# Mutational analysis of a nanobody designed against a type-4 uracil-DNA glycosylase

The target was a bacterial type-4 uracil-DNA glycosylase: MLETPDRNQLILELKRYLNYLKDMGYDELPLATHLNLNASPPLTSTQTVVTPTSPMAKNPRQKVIKKPASVADSPKGLTGQAGLQAIQKEMGDCTLCKLSKGRKTIVFGSGNPNADLLFIGEGPGADEDEQGLPFVGRAGKKLTEIIEKGMKLSRQDDTYICNIVKCRPPGNRDPEKEEIEACKPFLQKQVQAVRPKVIVALGKPAATTLLGRNVAITKERGNWHEFEGVPLMLTFHPAYLLRAYTLENRQAVMDDMTQVLEALRK

The starting nanobody, numbered sequentially along its chain, was: QLQLVESGGGLVQAGGSMRLSCAASGTSSILYMGWHRQAPGKQRELVAKIFARLIDYDDSVKGRFTISRDNTKNTVYLQMNSLKVEDTAVYYCAAKLLGLSKLFYWGQGTQVTVSS

Predicted structure:
């Protein structure tokens, strides 16, 4: 059951999805791990405002001298829903990069504003742009299956989901460096507002952006990294699972998510 | 390659204090350093960790134990105060490497015995 504003995009996505299912023999998602998880999200965990003090290296003046131009300073210590709402107000009808010219909506993020688990993808596709929500197309449905069937978590209650860029690139191309740099300060503020215990980067463009270097996702997924003092897991983008279906790739994603679950519990 | 060496265990009376140390030797950047413990007949469980910049404690030790790290010495410490008999266990230092580790590196363990 598909709803799309673009017939050509729908046909292409449907053909890929149907071919994937046919090749794999799927009637339903086989990413069910049989882990007995009745994880209750700690929804009332309001930390005292912890301003992560950047580790001030021996030369604090060096970083301050070339302080990156920020769209706006982070709202004063606000976290959770209030922090996210403040960032959205700051963005407004954002025109900081050329993606503003082609988007239908700004796709800010969705989920629990106090989630311990934060997923970061690349950017909106057609369905996301139309609906104003991240990960609601075919790849988004795969992500929901990974979270709910594989990890036994509630996408809405246990996670927050957002993207590196908040506006759909023309033709679903990868975002350009200029577009990423213009939008990245909002992502950094979202991480500060949500204060997750674990971040998951979905796919190479997200991982490359968060690590600030090129990433060989097939080699580096499943290893732990760090973003702004928060543990970072890299894994395949859900769209890759739809396109390059193998048991190995799906098991790899579930192995990565098992490590995430372990980190969240203890 | 990476070696973890614990020290500081021993016998202590309930209510007392003890400090464990774990020195890491090797050349790799360490993302995770933490303490796990295994009581007789039980599974190994997390006690305290520093993962990236985040510090977390098992609920049973929160407020009594403090984990800290000296990055210049690649050493992690566990200060244990108000010790209870149920804290008796072998304490293991654990580490994960930045960008390279899917598995823990483990120390040999050090016994902590809390007498009533």
């Amino acid at each position: 059951m598909l709803e799309t504003p673009d017939r050509n995009q729908l046909i292409l996505e449907l053909k890929r999805y149907l071919n994937y299912l046919k090749d794999m023999g799927y009637d339903e998602l086989p990413l069910a791990t049989h882990l007995n998880l009745n994880a209750s999200p700690p929804l009332t965990s309001t930390q005292t405002v912890v301003t992560p003090t950047s580790p001030m290296a021996k030369n604090p003046r060096q970083k301050v001298i070339k302080k990156p131009a920020s769209v706006a300073d982070s709202p004063k210590g606000l976290t959770g829903q209030a922090g996210l709402q403040a960032i959205q107000k700051e963005m407004g009808d954002c025109t900081l990069c050329k993606l503003s010219k082609g988007r239908k909506t700004i796709v800010f993020g969705s989920g629990n504003p106090n989630a311990d688990l934060l997923f970061i993808g690349e950017g909106p596709g057609a369905d996301e742009d139309e609906q104003g929500l991240p990960f609601v197309g075919r790849a988004g449905k795969k992500l929901t299956e990974i979270i709910e069937k594989g990890m036994k978590l509630s996408r809405q209650d246990d996670t927050y989901i957002c993207n590196i860029v908040k506006c759909r690139p023309p033709g679903n191309r990868d975002p350009e460096k200029e577009e990423i740099e213009a939008c990245k300060p909002f992502l950094q503020k979202q991480v500060q507002a949500v204060r997750p215990k674990v971040i998951v980067a979905l796919g190479k463009p997200a991982a490359t952006t968060l690590l600030g270097r090129n990433v060989a996702i097939t080699k580096e997924r499943g290893n732990w990294h760090e973003f702004e003092g928060v543990p970072l897991m890299l894994t395949f983008h859900p769209a890759y699972l739809l396109r390059a279906y193998t048991l190995e790739n799906r098991q790899a994603v579930m192995d990565d998510m098992t490590q995430v679950l372990e980190a969240l519990r203890k | 390659q990476l070696q973890l060496v614990e020290s500081g265990g021993g016998l202590v009376q309930a209510g007392g204090s003890m400090r464990l140390s774990c020195a890491a030797s090797g050349t790799s950047s360490i993302l995770y350093m933490g303490w796990h413990r295994q009581a007789p007949g039980k599974q190994r469980e997390l006690v305290a960790k520093i993962f990236a910049r985040l510090i977390d404690y098992d609920d049973s030790v929160k407020g009594r134990f403090t984990i800290s790290r000296d990055n210049t010495k690649n050493t992690v410490y566990l200060q244990m105060n108000s010790l209870k008999v149920e804290d008796t266990a072998v304490y293991y230092c654990a580490a994960k490497l930045l960008g390279l580790s899917k598995l823990f590196y483990w120390g040999q363990g050090t016994q902590v015995t809390v007498s009533s």

All structures and binding changes described here were predicted by computation, and none was observed experimentally.

## 1. Asp58Pro

Following Asp58Pro, the nanobody was predicted to bind far more weakly. Asp58, in CDR2, had only grazed target Lys266, yet the mutant could not be placed reliably on the target. So slight a contact does not explain the loss; proline may have distorted the local backbone. The starting design remained the parent.

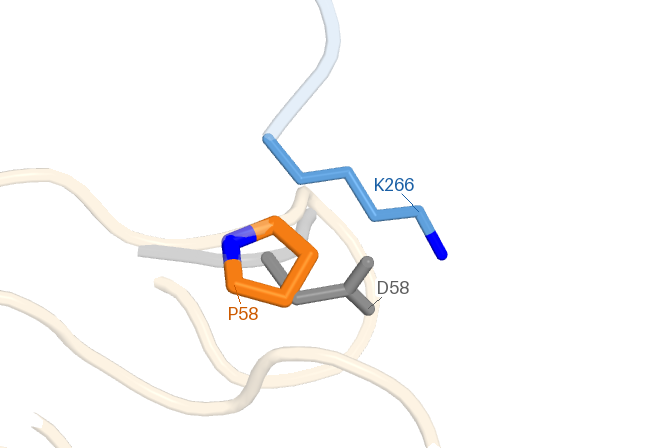
Asp58Pro near target Lys266, with the old side chain in gray, the new one in orange and target residues in blue. Only one of the repeated predictions is pictured each time, with dashes for its possible hydrogen bonds; the text counts only contacts that most of the models share.

## 2. Lys96Val

With Lys96Val in the binder, the complex was expected to be far less stable. Lys96, in CDR3, had made marginal contact with target Trp224 and Gln259, and the mutant had no dependable binding orientation. A short, β-branched valine may have altered the base of the loop. The mutation was dropped.

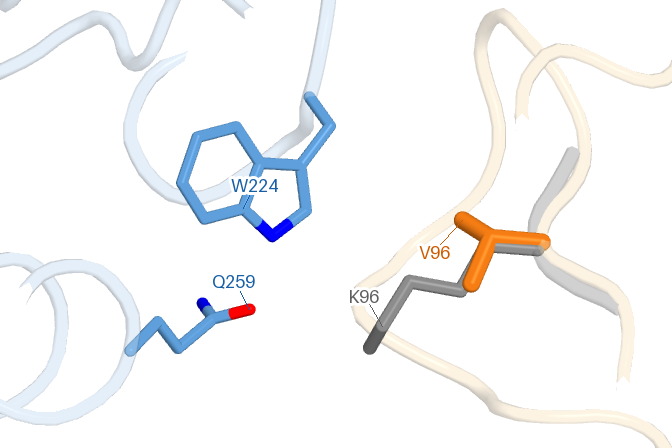
Lys96Val near target Trp224 and Gln259.

## 3. Leu31Ile

In the presence of Leu31Ile, modelled binding appeared enhanced. Both side chains at this CDR1 position lay against target Trp224, His225 and Glu226, although the binder shifted. Isoleucine keeps leucine's size and hydrophobicity but branches closer to the backbone, which may have fitted this surface better. The mutant became the parent.

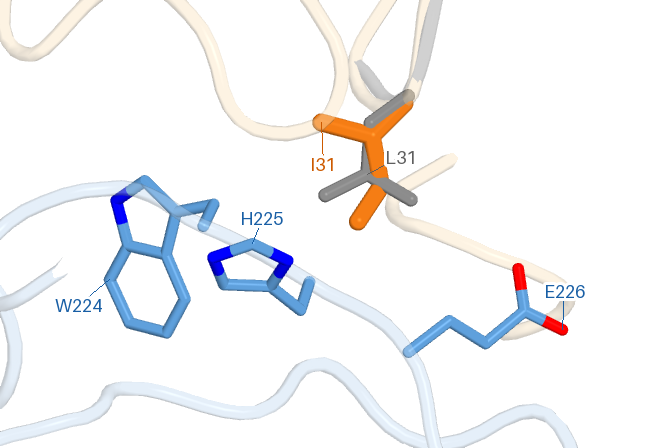
Leu31Ile beside target Trp224, His225 and Glu226.

## 4. Asp56Asn

The Asp56Asn change was predicted to hurt binding. In the parent, Asp56 of CDR2 formed a salt bridge with target Lys197. The mutant bound in a different orientation, with Asn56 resting against target Lys266 and hydrogen-bonding to its backbone. The neutral amide apparently could not replace the charge pairing, and Asp56 was retained.

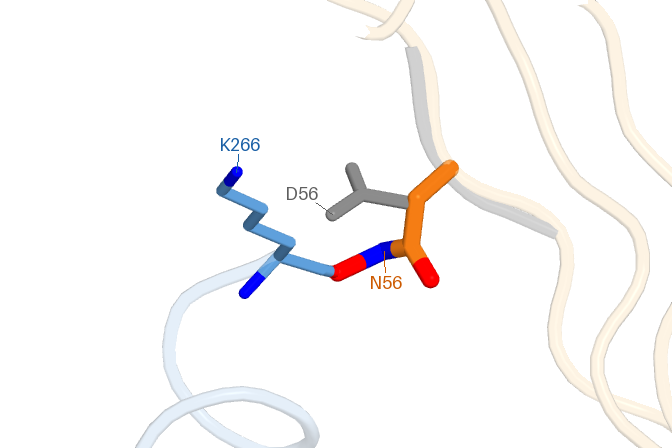
Asp56Asn beside target Lys266.

## 5. Leu54Asp and Leu103Phe

Following Leu54Asp and Leu103Phe, computed binding was far weaker. Leu54, in CDR2, had nestled against target Lys197, Val230 and Pro231, whereas Asp54 only brushed Lys197 in a reoriented complex. Position 103, in CDR3, made no persistent contact with either side chain. Lost hydrophobic packing at position 54 was the likelier cause, although the mutations were not separated. Neither was kept.

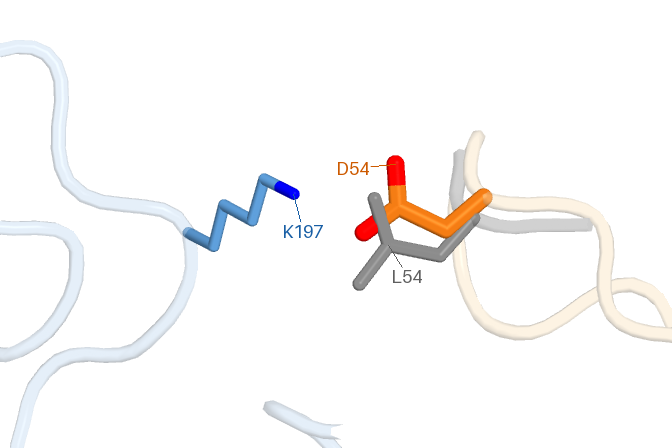
Leu54Asp near target Lys197.

## 6. Ala52Gly and Gly99Ser

Once the binder acquired Ala52Gly and Gly99Ser, the predicted complex was far less stable. In the parent, Ala52 of CDR2 contacted target Glu226, Val230 and Pro231, while the Gly99 backbone in CDR3 hydrogen-bonded to target Asn223 and the Trp224 backbone. The double mutant yielded no credible bound arrangement. This round alone could not distinguish lost packing from a disturbed CDR3 backbone, and the parent was unchanged.

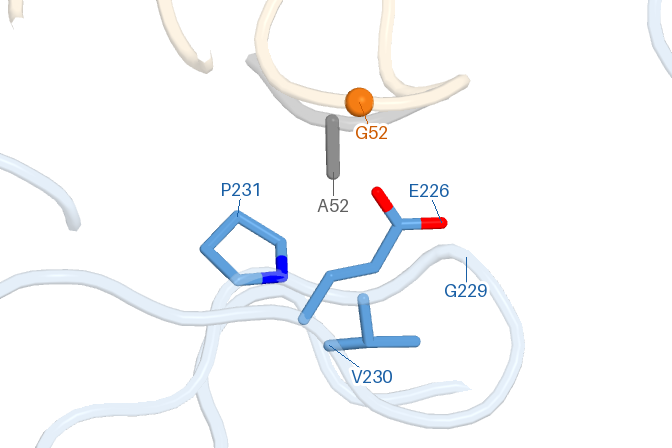
Ala52Gly near target Glu226, Gly229, Val230 and Pro231.

## 7. Arg53Asn

In the presence of Arg53Asn, predicted binding appeared about the same. This CDR2 residue lost a hydrogen bond to the backbone of target Glu228 but kept its packing and main-chain hydrogen bond with target Gly229. As the binder shifted, its Ala52 reached Gly229 and its Lys96 formed a salt bridge with target Glu262. The preserved and added contacts may have offset the loss. Arg53 was retained.

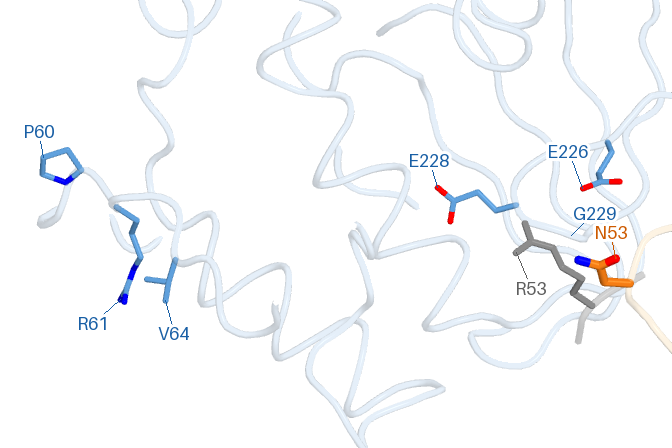
Arg53Asn with target residues including Glu226, Glu228 and Gly229.

## 8. Leu103Glu and Phe104Thr

Together, Leu103Glu and Phe104Thr helped computed binding. In the parent's CDR3, Leu103 had no lasting target contact and Phe104 only skimmed target Thr46. The binder shifted, but neither new residue engaged the target consistently, so direct contacts did not explain the gain. Polar side chains may have suited this part of the loop better. Both mutations entered the parent, their separate contributions unknown.

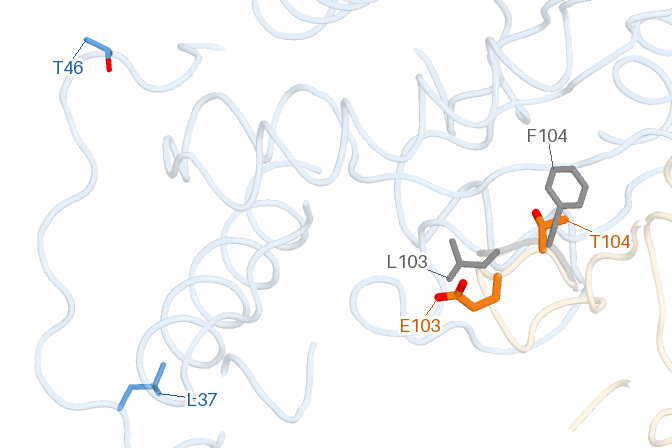
Leu103Glu and Phe104Thr with target Leu37 and Thr46.

## 9. Ala52Gly

Following Ala52Gly alone, the nanobody was predicted to bind about as strongly as before. Removing the methyl group reduced packing against target Glu226, Val230 and Pro231 to light contact with Glu226, Gly229 and Pro231. The shifted binder also lost contacts from Ile31 to target His225 and from Leu54 to target Val230, along with the salt bridge from Arg53 to target Glu226.

In apparent compensation, binder Ser101 gained hydrogen bonds to target Asn223 and Trp224 and settled against the latter. The result pointed to Gly99Ser as the main liability in round 6, although the parents differed. Ala52 was retained.

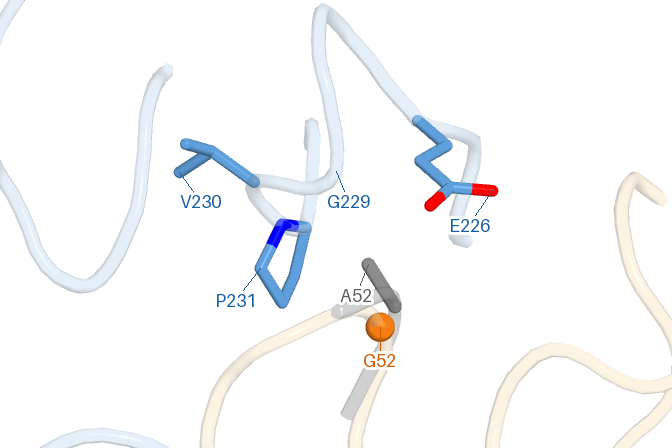
Ala52Gly beside target Glu226, Gly229, Val230 and Pro231.

## 10. Lys102Asn

With Lys102Asn in the binder, the complex was expected to be about as stable as before. Lys102, in CDR3, had sat near the similarly charged target Arg221, whereas Asn102 lay against target Gln259. Removing the possible repulsion brought no net benefit, suggesting that it had cost little. The parent kept Lys102.

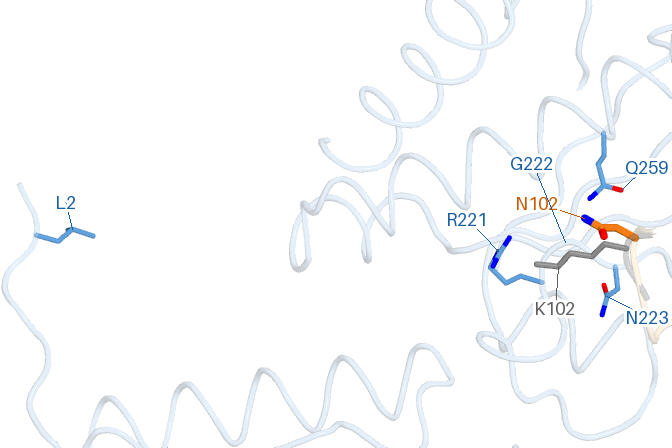
Lys102Asn with target residues including Arg221 and Gln259.

## 11. Ile31Met

In the presence of Ile31Met, modelled binding appeared greatly diminished. Ile31 had fitted against target Trp224, His225 and Glu226, but no well-defined complex emerged with methionine. Since leucine had also been accommodated, the site seemed to favor a compact, branched side chain over a longer, flexible one. Ile31 was retained.

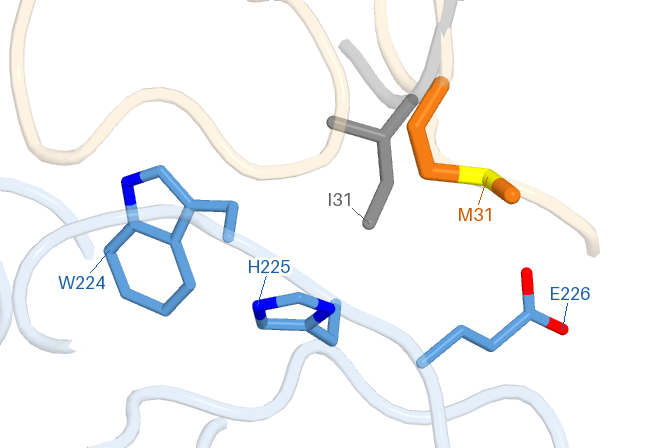
Ile31Met near target Trp224, His225 and Glu226.

## 12. Arg53His and Lys96Leu

The combined Arg53His and Lys96Leu change hurt predicted binding. His53 preserved the contacts with target Gly229 but replaced the salt bridge to target Glu226 with a hydrogen bond. Leu96 still grazed target Trp224 but lost lysine's slight contact with target Glu262. Each mutation removed a positive charge near a glutamate. The earlier tolerance of Arg53Asn and sensitivity to Lys96Val hinted at position 96, without isolating it. Neither mutation was kept.

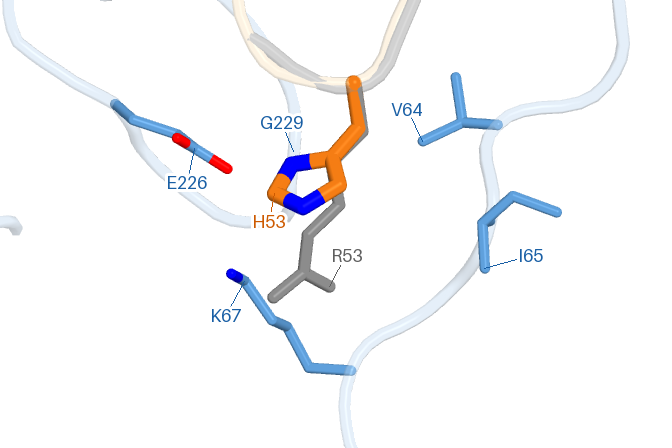
Arg53His with target residues including Glu226 and Gly229.

## 13. Ala52Val and Leu98Asp

Following Ala52Val and Leu98Asp, the nanobody was computed to bind more weakly. Val52 contacted target Gly229 in place of Val230, while Asp98, in CDR3, lost leucine's packing against target His225. The binder shifted, separating Ile31 from target Glu226 and breaking both the Arg53 salt bridge and its main-chain bond to target Gly229. Added bulk at position 52, lost hydrophobic contact at position 98, or both could have been responsible. The parent was unchanged.

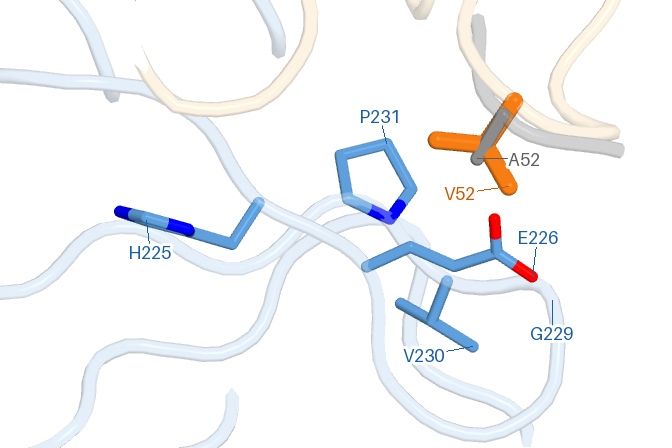
Ala52Val with target residues including Glu226, Gly229, Val230 and Pro231.

## 14. Gly99Leu

Once the binder acquired Gly99Leu, the modelled complex was far less stable. Leu99 kept the backbone hydrogen bond to target Asn223 and leaned on target His225, but lost the main-chain bond to target Trp224. New contacts from binder Ser101 to Asn223 and Trp224 did not make up the difference. Together with round 6, this suggested that the close approach of the two backbones depended on glycine, which was retained.

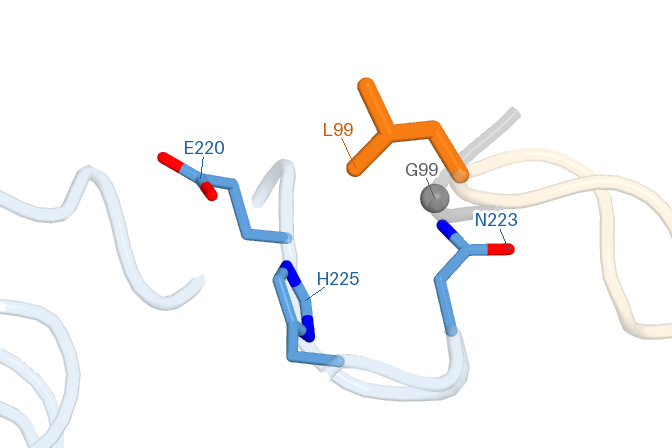
Gly99Leu near target Glu220, Asn223 and His225.

## 15. Ser101Leu

In the presence of Ser101Leu, predicted binding appeared sharply diminished. Ser101, in CDR3, had only lightly touched target Asn223, yet the mutant had no reliable placement. That contact alone did not account for the effect; leucine may have been too bulky for a loop lying so close to the target. The mutation was dropped.

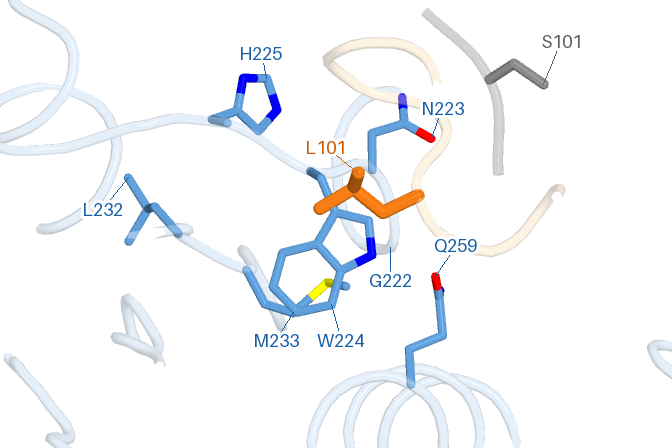
Ser101Leu with target residues including Gly222, Asn223, Trp224 and His225.

## 16. Phe51Leu

The Phe51Leu change was predicted to help binding. Phe51, in CDR2, had contacted target Trp224, Pro231 and Ala263, and leucine kept the first two. In the shifted complex, binder Lys49 gained a hydrogen bond to the target Glu262 backbone and packed against Ala263. Binder Arg53 took over contact with target Val230 from Ala52 and Leu54, while losing its salt bridge to target Glu226. The smaller hydrophobic side chain may have let CDR2 seat more favorably. This mutant became the parent.

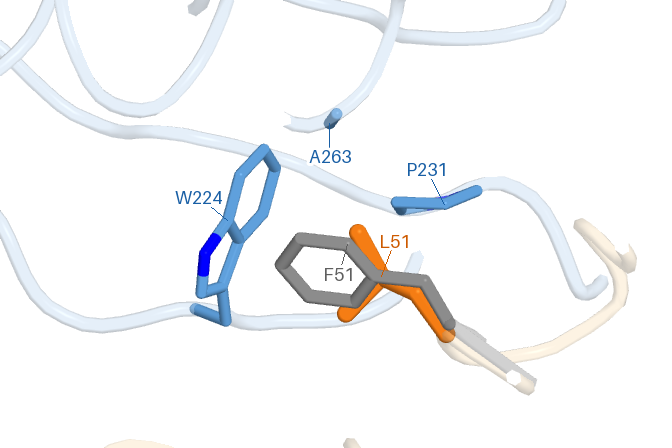
Phe51Leu beside target Trp224, Pro231 and Ala263.

## 17. Lys102His

Following Lys102His, computed binding was far weaker. In the new parent, Lys102 lay along target Arg221 and Gly222 and hydrogen-bonded to the Arg221 backbone, despite their like charges. The binder shifted, and His102 kept only the backbone hydrogen bond to target Asn223. A rigid ring probably could not reproduce lysine's reach. Asparagine had been tolerated, but in a parent that lacked these contacts. Lys102 was retained.

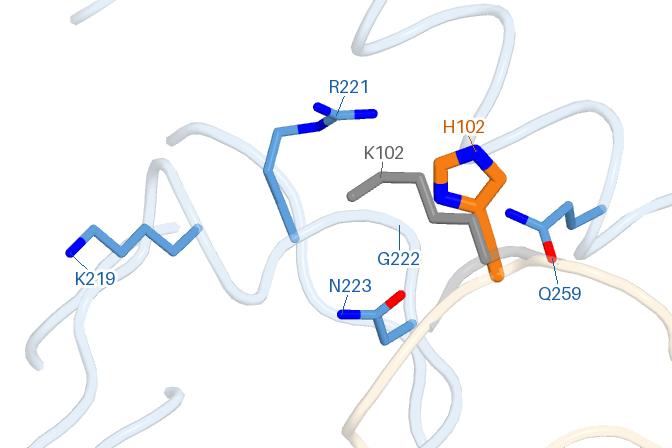
Lys102His with target residues including Arg221, Gly222 and Asn223.

## Final design and target preferences

The best design carried Leu31Ile, Phe51Leu, Leu103Glu and Phe104Thr. Its interface was modelled with confidence, and its predicted binding was far better than that of the starting nanobody.

Its sequence was: QLQLVESGGGLVQAGGSMRLSCAASGTSSIIYMGWHRQAPGKQRELVAKILARLIDYDDSVKGRFTISRDNTKNTVYLQMNSLKVEDTAVYYCAAKLLGLSKETYWGQGTQVTVSS

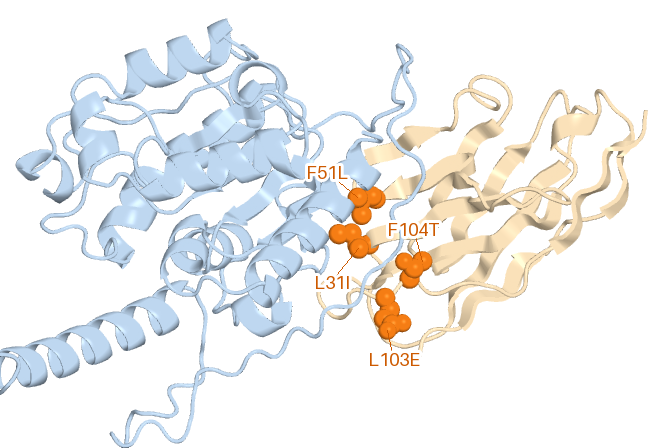
The final complex, with the target in pale blue, the binder in pale orange and side chains that differ from the start as orange spheres.

The predictions favored compact hydrophobic side chains against target residues 224–226 and Pro231: isoleucine at binder position 31 and leucine at 51. They also supported leucine at 54 and 98, although aspartate was tested there only in double mutants. Position 52 accepted alanine or glycine. Main-chain hydrogen bonds joined binder Gly99 to target Trp224 and binder Arg53 to target Gly229; the first appeared to need glycine, whereas the second survived side-chain changes.

Around this core, the favored design placed Lys49 and Lys102 against the target backbone and paired Asp56 and Asp58 with target Arg265. The polar pair at 103 and 104 was preferred despite making no steady contact. The predictions argued against methionine at 31, loss of charge at 56, proline at 58, valine at 96, added bulk at 99 or 101, and histidine at 102.